# Interface swaps in a minibinder against a NUDIX hydrolase

The target is a NUDIX hydrolase from Thermoleophilia.

Target sequence: MSGSPDFIYCPRCATELEVKPSSGPDPDRPECPNCGFVHYENPSPTVQAWIDRDGEYLALRRGSEPKQGAWNMPGGFVEVGESGPEAIAREVREETGLRIEIEETIGIFSSSYGDGEDATPIFDVAYRCRLTGGEFEVSDESTEAGWFSLADFPEPAFSGERQALAKLRESS

Starting binder sequence: DDDEEVQEFLSQLIYLILSVDLEYVTKEQVIEFLIQQFKKYFGDDEDDEEFIEKLYDYYIENFR

Predicted structure:
């Protein structure tokens, strides 16, 4: 999102909402100065893939911000008109050249994407996938790739990925 | 009021999740996530799971 203030009217009393500065860790939110209504934004959907190859999983090393130089999973935002399964297939193909099939969902995790004030709240659907084909080629967005056991897996850059790793380790 | 706000919030999340993945995400996984979101925005209540489960069942039945 652009981060520019938007003026919205309160659904309860039609008073124009105001963004009040917060002194604490909470983000600034539109509030009604008349009745106290607070506007909450829904999290944006994202997907991540845990691609299994003989007991090892693919990680990509980030070449750009946020979290440049850290490791993460193939994935990204779900686009308009796209399902989660369609999105993860697209992202994996774009980032790695690989084709996959989803075997199960590891879980749905609350997280955020970005840095500081501009971070976007997300919900992250993590898929366990088997490798079905494709010619592996890491996209320009990554500087490195590797296949790691769960025990030796590099710490993922994002909270949703760390939660998925924890779930996978519990079931192994 | 607060009950209507809670129901609308959770209903919007249910529809969003189901529109993203109707195939692989399980009921248990959705309920677990919704409980976490409820606690985050509305605090703890021992009866949340039953309410959330009934709400999910209503929307999954009508989503298709």
């Amino acid at each position: 999102m652009s981060g520019s203030p938007d003026f919205i009217y309160c659904p309860r009393c039609a008073t124009e909402l105001e963004v009040k500065p917060s002194s604490g860790p909470d983000p600034d939110r539109p509030e009604c100065p008349n009745c106290g209504f607070v506007h909450y934004e829904n999290p944006s959907p994202t997907v991540q893939a845990w691609i299994d190859r003989d007991g090892e999983y693919l990680a990509l090393r980030r070449g750009s911000e946020p979290k440049q130089g850290a490791w993460n999973m193939p994935g990204g935002f779900v686009e308009v008109g796209e399902s989660g399964p369609e999105a993860i297939a697209r992202e994996v193909r774009e980032e790695t050249g690989l084709r996959i099939e989803i075997e199960e969902t590891i879980g749905i995790f609350s997280s955020s994407y970005g840095d500081g004030e501009d971070a976007t709240p997300i919900f992250d659907v993590a898929y366990r996938c088997r490798l079905t084909g494709g010619e592996f080629e890491v996209s320009d967005e990554s500087t490195e790739a590797g296949w790691f056991s769960l025990a030796d897996f590099p710490e993922p850059a994002f909270s949703g990925e760390r939660q998925a790793l924890a779930k996978l380790r519990e079931s192994s | 009021d607060d009950d209507e706000e809670v129901q609308e919030f959770l209903s919007q999340l249910i529809y969003l999740i189901l529109s993203v993945d109707l195939e692989y995400v399980t009921k248990e996984q959705v309920i677990e996530f919704l409980i976490q979101q409820f606690k985050k925005y509305f605090g703890d209540d021992e009866d949340d799971e039953e309410f959330i489960e009934k709400l999910y069942d209503y929307y999954i039945e009508n989503f298709r």

All structures and effects on binding described here are computed, not measured.

(1) The starting binder is the first reference and receives F9D, V20W, Y24F and Q29L. Its Phe9 grazes target Asn42, Val20 meets target Pro45 and Gly84, and Tyr24 and Gln29 hydrogen-bond to target Thr105. The mutant ranks far worse. No reliable binding mode emerges; crowding by Trp20 or loss of the Gln29 amide may contribute, but neither is isolated.

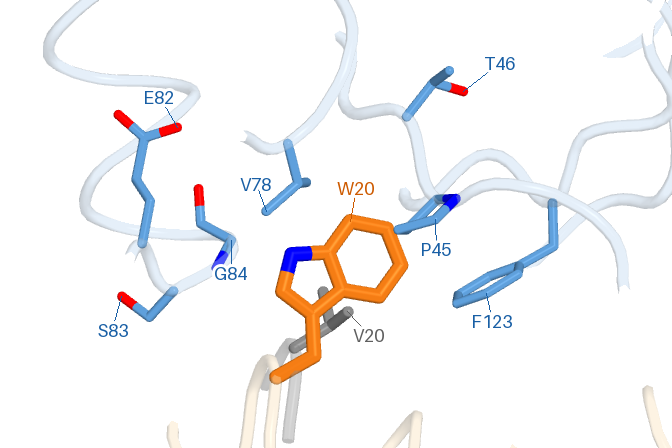
V20W overlaid on the reference pose, with the old side chain gray, the new one orange and target residues, including Pro45, Val78 and Phe123, blue. Only one of the repeated predictions is pictured each time, with dashes for its possible hydrogen bonds; only those that persist from model to model count as bonds in the text.

(2) L13I, L16M, Q29I and Y41F replace residues touching target Pro43, Phe123, Thr105 and Tyr40, respectively. Together they are predicted to impair binding. The binder shifts, and its Ile13 and Phe41 make no lasting contact. Ile29 lies against target Thr105, Gly107 and Ile108 but cannot form glutamine's hydrogen bond, a plausible part of the cost.

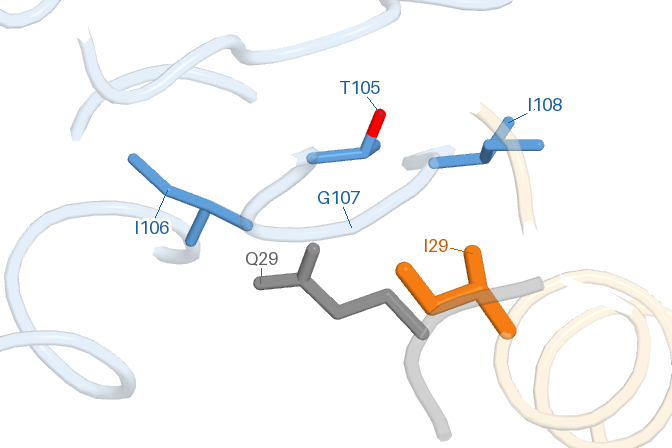
Q29I beside target Thr105, Ile106, Gly107 and Ile108.

(3) The swaps are L16Q, V20Y, Q37D and K40L. In the reference, Leu16 rests on target Phe123 and Val20 on target Pro45, while Gln37 and Lys40 skim target Ser110. The predicted effect is strongly negative. The mutant cannot be placed with confidence, so a poor fit of the bulky Tyr20 is only a conjecture.

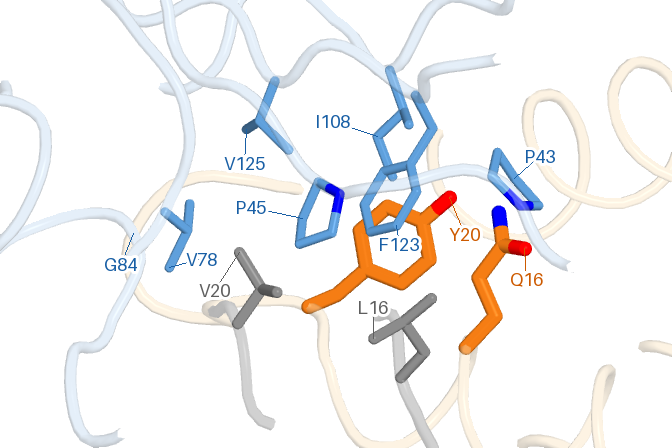
V20Y and L16Q overlaid on the reference pose, near target Pro43, Pro45 and Phe123.

(4) This mutant combines E5D, V20Y and F33W. Binder Glu5 brushes target Arg12 and Tyr40, Val20 sits on target Pro45, and Phe33 covers target Ile108, Phe109, Ser110 and Phe123. It ranks far worse. Yet Tyr20 adds contact with target Val78 and Phe123, and Trp33 hydrogen-bonds to target Ser110, while binder Asp21 leaves target Pro85. These contacts do not readily explain the drop; the larger rings may strain the fit.

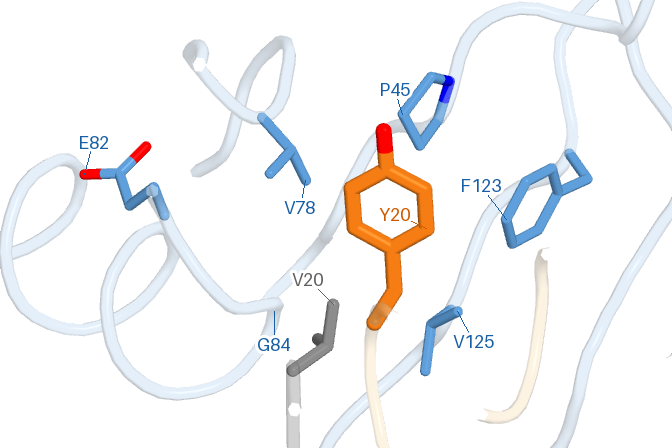
V20Y among target Pro45, Val78, Gly84 and Phe123.

(5) I17V, S19N, D21N and V30E are applied together. Binder Ile17 touches target Phe123, and Asp21 lies against target Pro85 while hydrogen-bonding to target Tyr127; Ser19 and Val30 make little or no contact. Binding is predicted to be greatly impaired. Val17 loses its contact, and Asn21 moves to target Ser83, taking over the backbone bond to target Gly84 from binder Val20. The binder's loop appears to slip out of register.

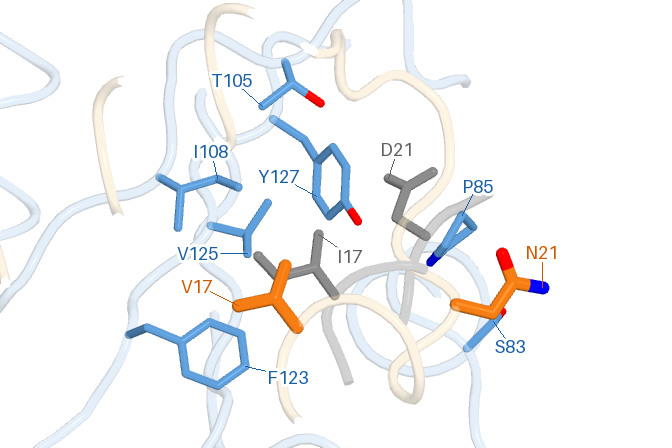
D21N and I17V with target Ser83, Pro85, Phe123 and Tyr127.

(6) F9L and Q37D alter residues on the fringe of target Asn42 and Ser110, while L16P and Q29R alter partners of target Phe123 and Thr105. The mutant ranks far worse and has no dependable pose. Proline lacks a backbone amide hydrogen and may disrupt the binder's first helix where it meets the target.

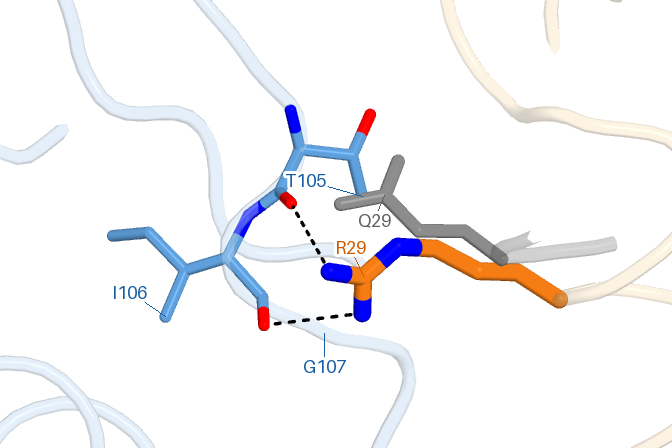
Q29R beside target Thr105, Ile106 and Gly107.

(7) The swaps I17L, V25T and Q29N affect Ile17 on target Phe123, Val25 on target Thr105 and Ile108, and Gln29, which bonds to the Thr105 backbone. The predicted effect is negative. Leu17 gains target Ile108, whereas Thr25 trades its packing for a hydrogen bond to target Thr105. Asn29 loses the backbone bond, probably because it is shorter than glutamine.

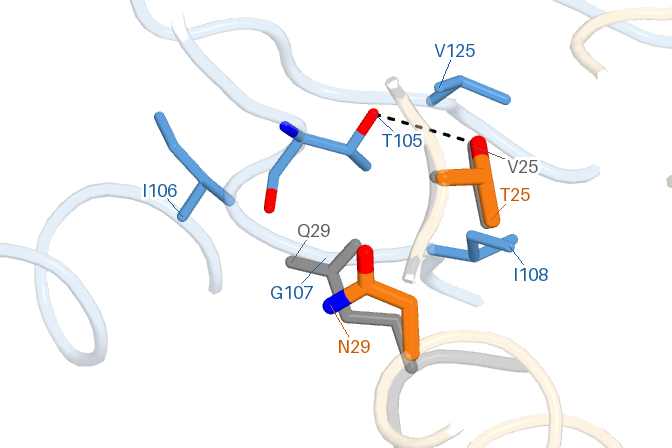
Q29N and V25T near target Thr105 and Ile108, with the reference laid onto the mutant's pose.

(8) Q12P, Q37E and Y41N replace glutamines that lightly touch target Asn42 and Ser110, and a tyrosine resting on target Tyr40. The mutant ranks better and becomes the reference. Binder Glu37 and Lys40 now hydrogen-bond to target Ser110, and target Arg12 gains a salt bridge with binder Glu4 and contact with binder Glu8. These gains may outweigh the looser contact of Asn41, although no single swap can be credited.

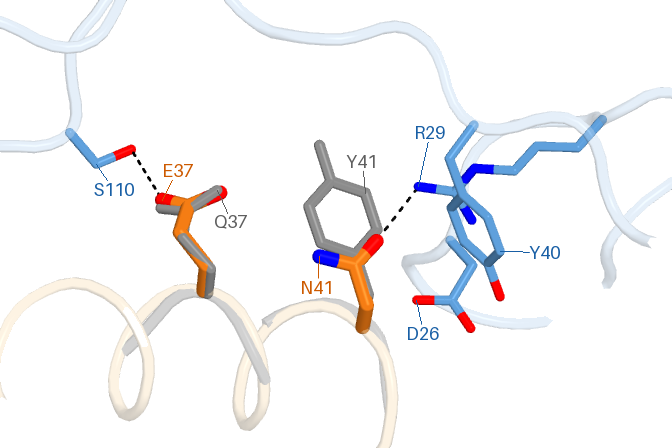
Y41N and Q37E near target Arg29, Tyr40 and Ser110, with the earlier binder laid onto the mutant's pose.

(9) L16E, D21S, E37Q and F42Y change partners of target Phe123, Tyr127, Ser110 and Tyr40, in that order. They are predicted to impair binding severely. Each pairing survives, and Tyr42 adds a hydrogen bond, but Ser21 no longer lies against target Pro85 and Tyr127. That loss and a carboxylate beside the ring of target Phe123 are possible causes.

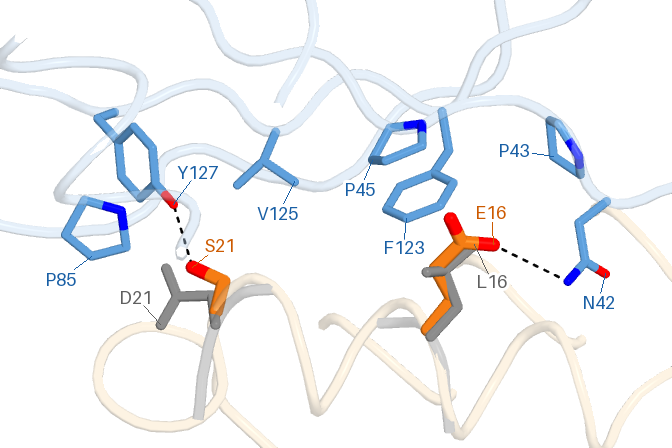
L16E and D21S with target Asn42, Pro85, Phe123 and Tyr127.

(10) The mutant carries E5A, L16K and R64Q. Binder Glu5 hydrogen-bonds to target Tyr40, Leu16 touches target Asn42 and Phe123, and Arg64 has no stable partner. The ranking is essentially unchanged, and the reference stays. Ala5 loses its contact, while Lys16 keeps target Phe123 and bonds to the backbone of target Pro43. Lysine's aliphatic stem apparently can stand in for leucine.

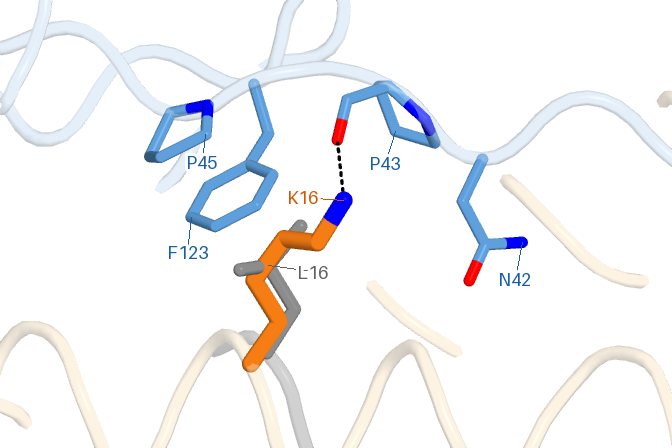
L16K among target Asn42, Pro43, Pro45 and Phe123.

(11) Here L16K accompanies F9Y, N41L and I60L. Binder Leu16 contacts target Asn42 and Phe123, Phe9 rests on target Tyr40, Asn41 only grazes that ring, and Ile60 makes no steady contact. Binding is predicted to improve, and all four swaps enter the reference. Tyr9 spreads along the target loop from Tyr40 to Pro43 with a backbone hydrogen bond to Asn42, Leu41 settles on target Tyr40, and Lys16 meets target Pro45 and Phe123. Since L16K also appears in the neutral mutant 10, fuller coverage of the loop is the likelier explanation.

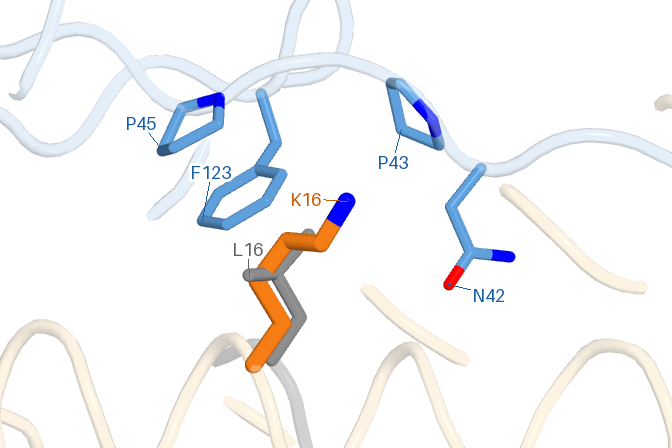
L16K beside target Asn42, Pro43, Pro45 and Phe123.

(12) E5A, Q36V, F38K and Y59E are introduced together. Binder Glu5 contacts target Phe37 and Val38, Gln36 brushes target Gln163, and the other two residues have no stable target partner. The predicted effect is positive, making this mutant the reference. Ala5 and Val36 scarcely reach the target; binder Glu8 gains target Pro11, while Tyr9 loses target Glu41 and Pro43. The contacts do not account for the gain.

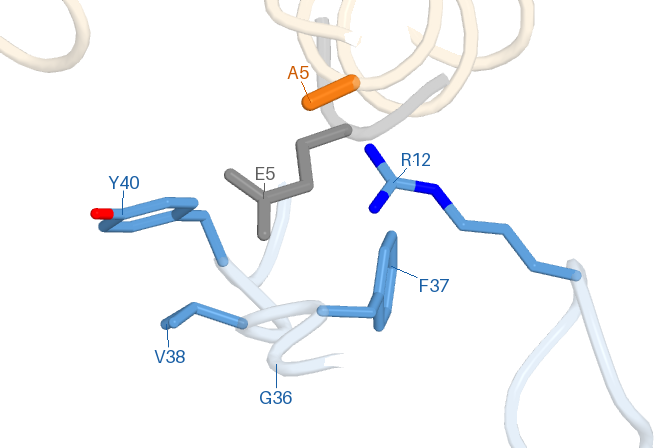
E5A near target Arg12, Phe37, Val38 and Tyr40.

(13) The swaps are E8Q, Y24D, V25Q and E32F. Binder Glu8 touches target Pro11 and Phe37, Tyr24 covers target Pro85 and Ile102, Val25 meets target Thr105 and Ile108, and Glu32 pairs with target Lys167. The mutant ranks far worse, with no trustworthy pose. Polar residues probably suit this largely nonpolar patch poorly, and Phe32 cannot form a salt bridge.

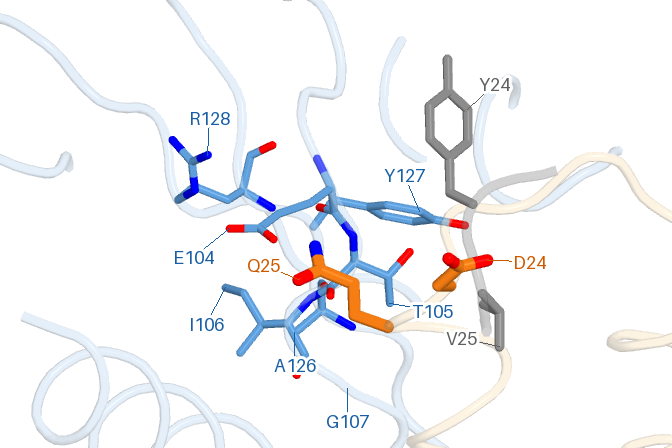
Y24D and V25Q overlaid on the reference pose, near target Glu104, Thr105 and Tyr127.

(14) E4R, K16L, V30I and F42W change residues that contact target Arg12, Pro43 and Phe123, Ile108 (faintly), and Tyr40, respectively. The predicted effect is neutral, and the reference is retained. Leu16 lies on target Pro45 and Phe123, while Ile30 and Trp42 keep the earlier contacts. Arg4 brings a like charge close to target Arg12, which seems either tolerated or offset by the other swaps.

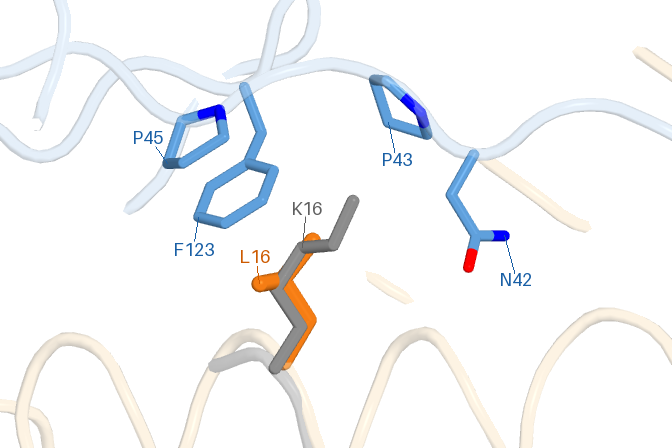
K16L among target Asn42, Pro43, Pro45 and Phe123.

(15) L13D, I17F and E32S replace Leu13, which nestles against target Asn42, Pro43 and Phe123, Ile17 on the same phenylalanine, and Glu32, the salt-bridge partner of target Lys167. Binding is predicted to be much impaired. The pose shifts, Asp13 and Ser32 disengage, and Phe17 extends to target Pro45 and Val78. A charge at a nonpolar site and a bulkier neighbor may together displace the first helix.

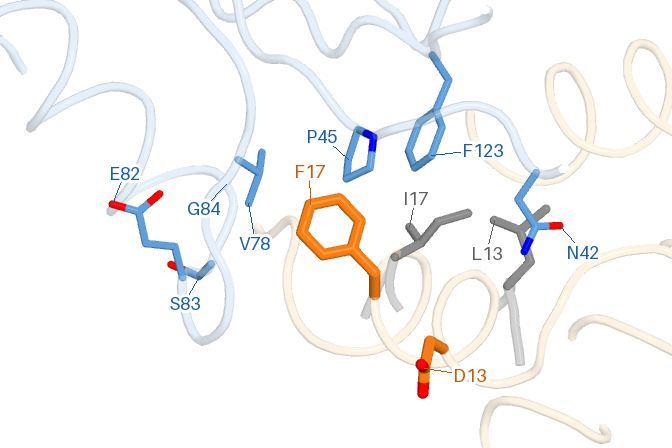
I17F and L13D with target Asn42, Pro45, Val78 and Phe123.

(16) This mutant combines E4D, L13I, K16R and F33I. Binder Glu4 touches target Arg12, while Leu13, Lys16 and Phe33 all meet target Phe123. It ranks worse. Ile33 keeps the partners of Phe33, but Ile13 retains only target Pro43, Arg16 lacks lysine's backbone bond, and Asp4 hardly reaches target Arg12. Looser seating of the first helix is a likely reason.

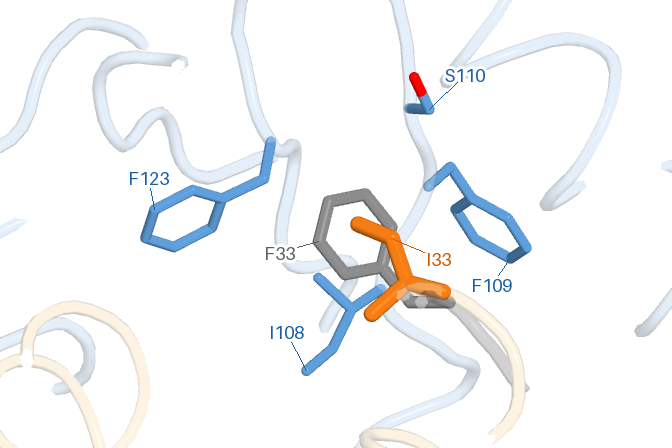
F33I against target Ile108, Phe109, Ser110 and Phe123.

(17) V20N, D21W, V25Q and Q29Y alter residues in and around the binder's loop, whose partners include target Pro45, Tyr127, Ile108 and Thr105, respectively. The predicted effect is strongly negative. No convincing pose is found, perhaps because two nonpolar contacts turn polar while two hydrogen-bonding residues become large rings.

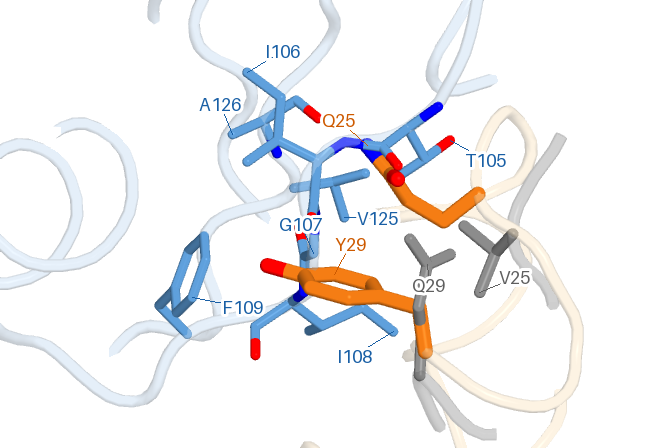
Q29Y and V25Q overlaid on the reference pose, near target Thr105, Gly107 and Ile108.

(18) The swaps are A5K, E8S and Q29R. Binder Ala5 grazes target Arg12, Glu8 lies on target Pro11 and Phe37, and Gln29 bonds to the backbone of target Thr105. The mutant ranks worse. Lys5 reaches target Gly36 and Val38, Ser8 bonds to target Arg12, and Arg29 bonds to the backbone of target Thr105 and Ile106. Repulsion between binder Arg29 and target Lys167, with lost backbone bonds at binder Asp1 and Tyr9, may outweigh these gains.

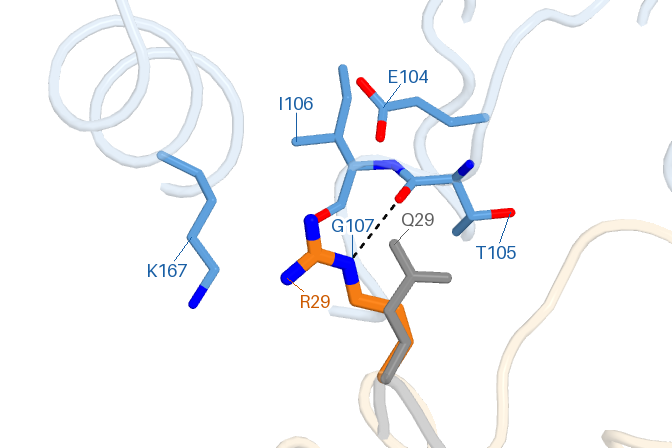
Q29R with target Thr105, Ile106, Gly107 and Lys167.

Mutant 12 is the best design overall and ranks far better than the start, with a confidently predicted interface. It carries E5A, F9Y, Q12P, L16K, Q36V, Q37E, F38K, Y41L, Y59E and I60L.

Final binder sequence: DDDEAVQEYLSPLIYKILSVDLEYVTKEQVIEFLIVEKKKLFGDDEDDEEFIEKLYDYELENFR

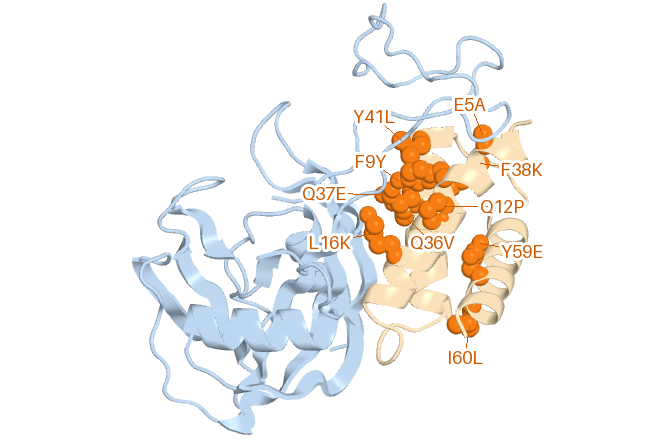
The final complex, with the target pale blue, the binder pale orange and side chains that differ from the start as orange spheres.

Because swaps always come in groups, preferences at single positions are inferences. The predictions favor a nonpolar core around target Phe123, formed by binder Leu13, Ile17, Val20 and Phe33, with lysine or leucine at position 16. Beside it, they favor Asp21 bonded to target Tyr127, Tyr24 over target Pro85 and Ile102, Val25 on target Ile108, Gln29 reaching the backbone of target Thr105, and Glu32 opposite target Lys167. Predicted gains come mostly with changes around this core, including Glu37 bonded to target Ser110, and Tyr9 and Leu41 against the target's Tyr40 loop.

The predictions disfavor mutants with large aromatics at binder positions 17 or 20, acidic residues at 13 or 16, polar replacements for Val25, or any tested substitute for Leu13, Asp21, Gln29 or Phe33. Extra contacts alone do not secure a better rank, and the favored designs keep the central fit while refining its edges.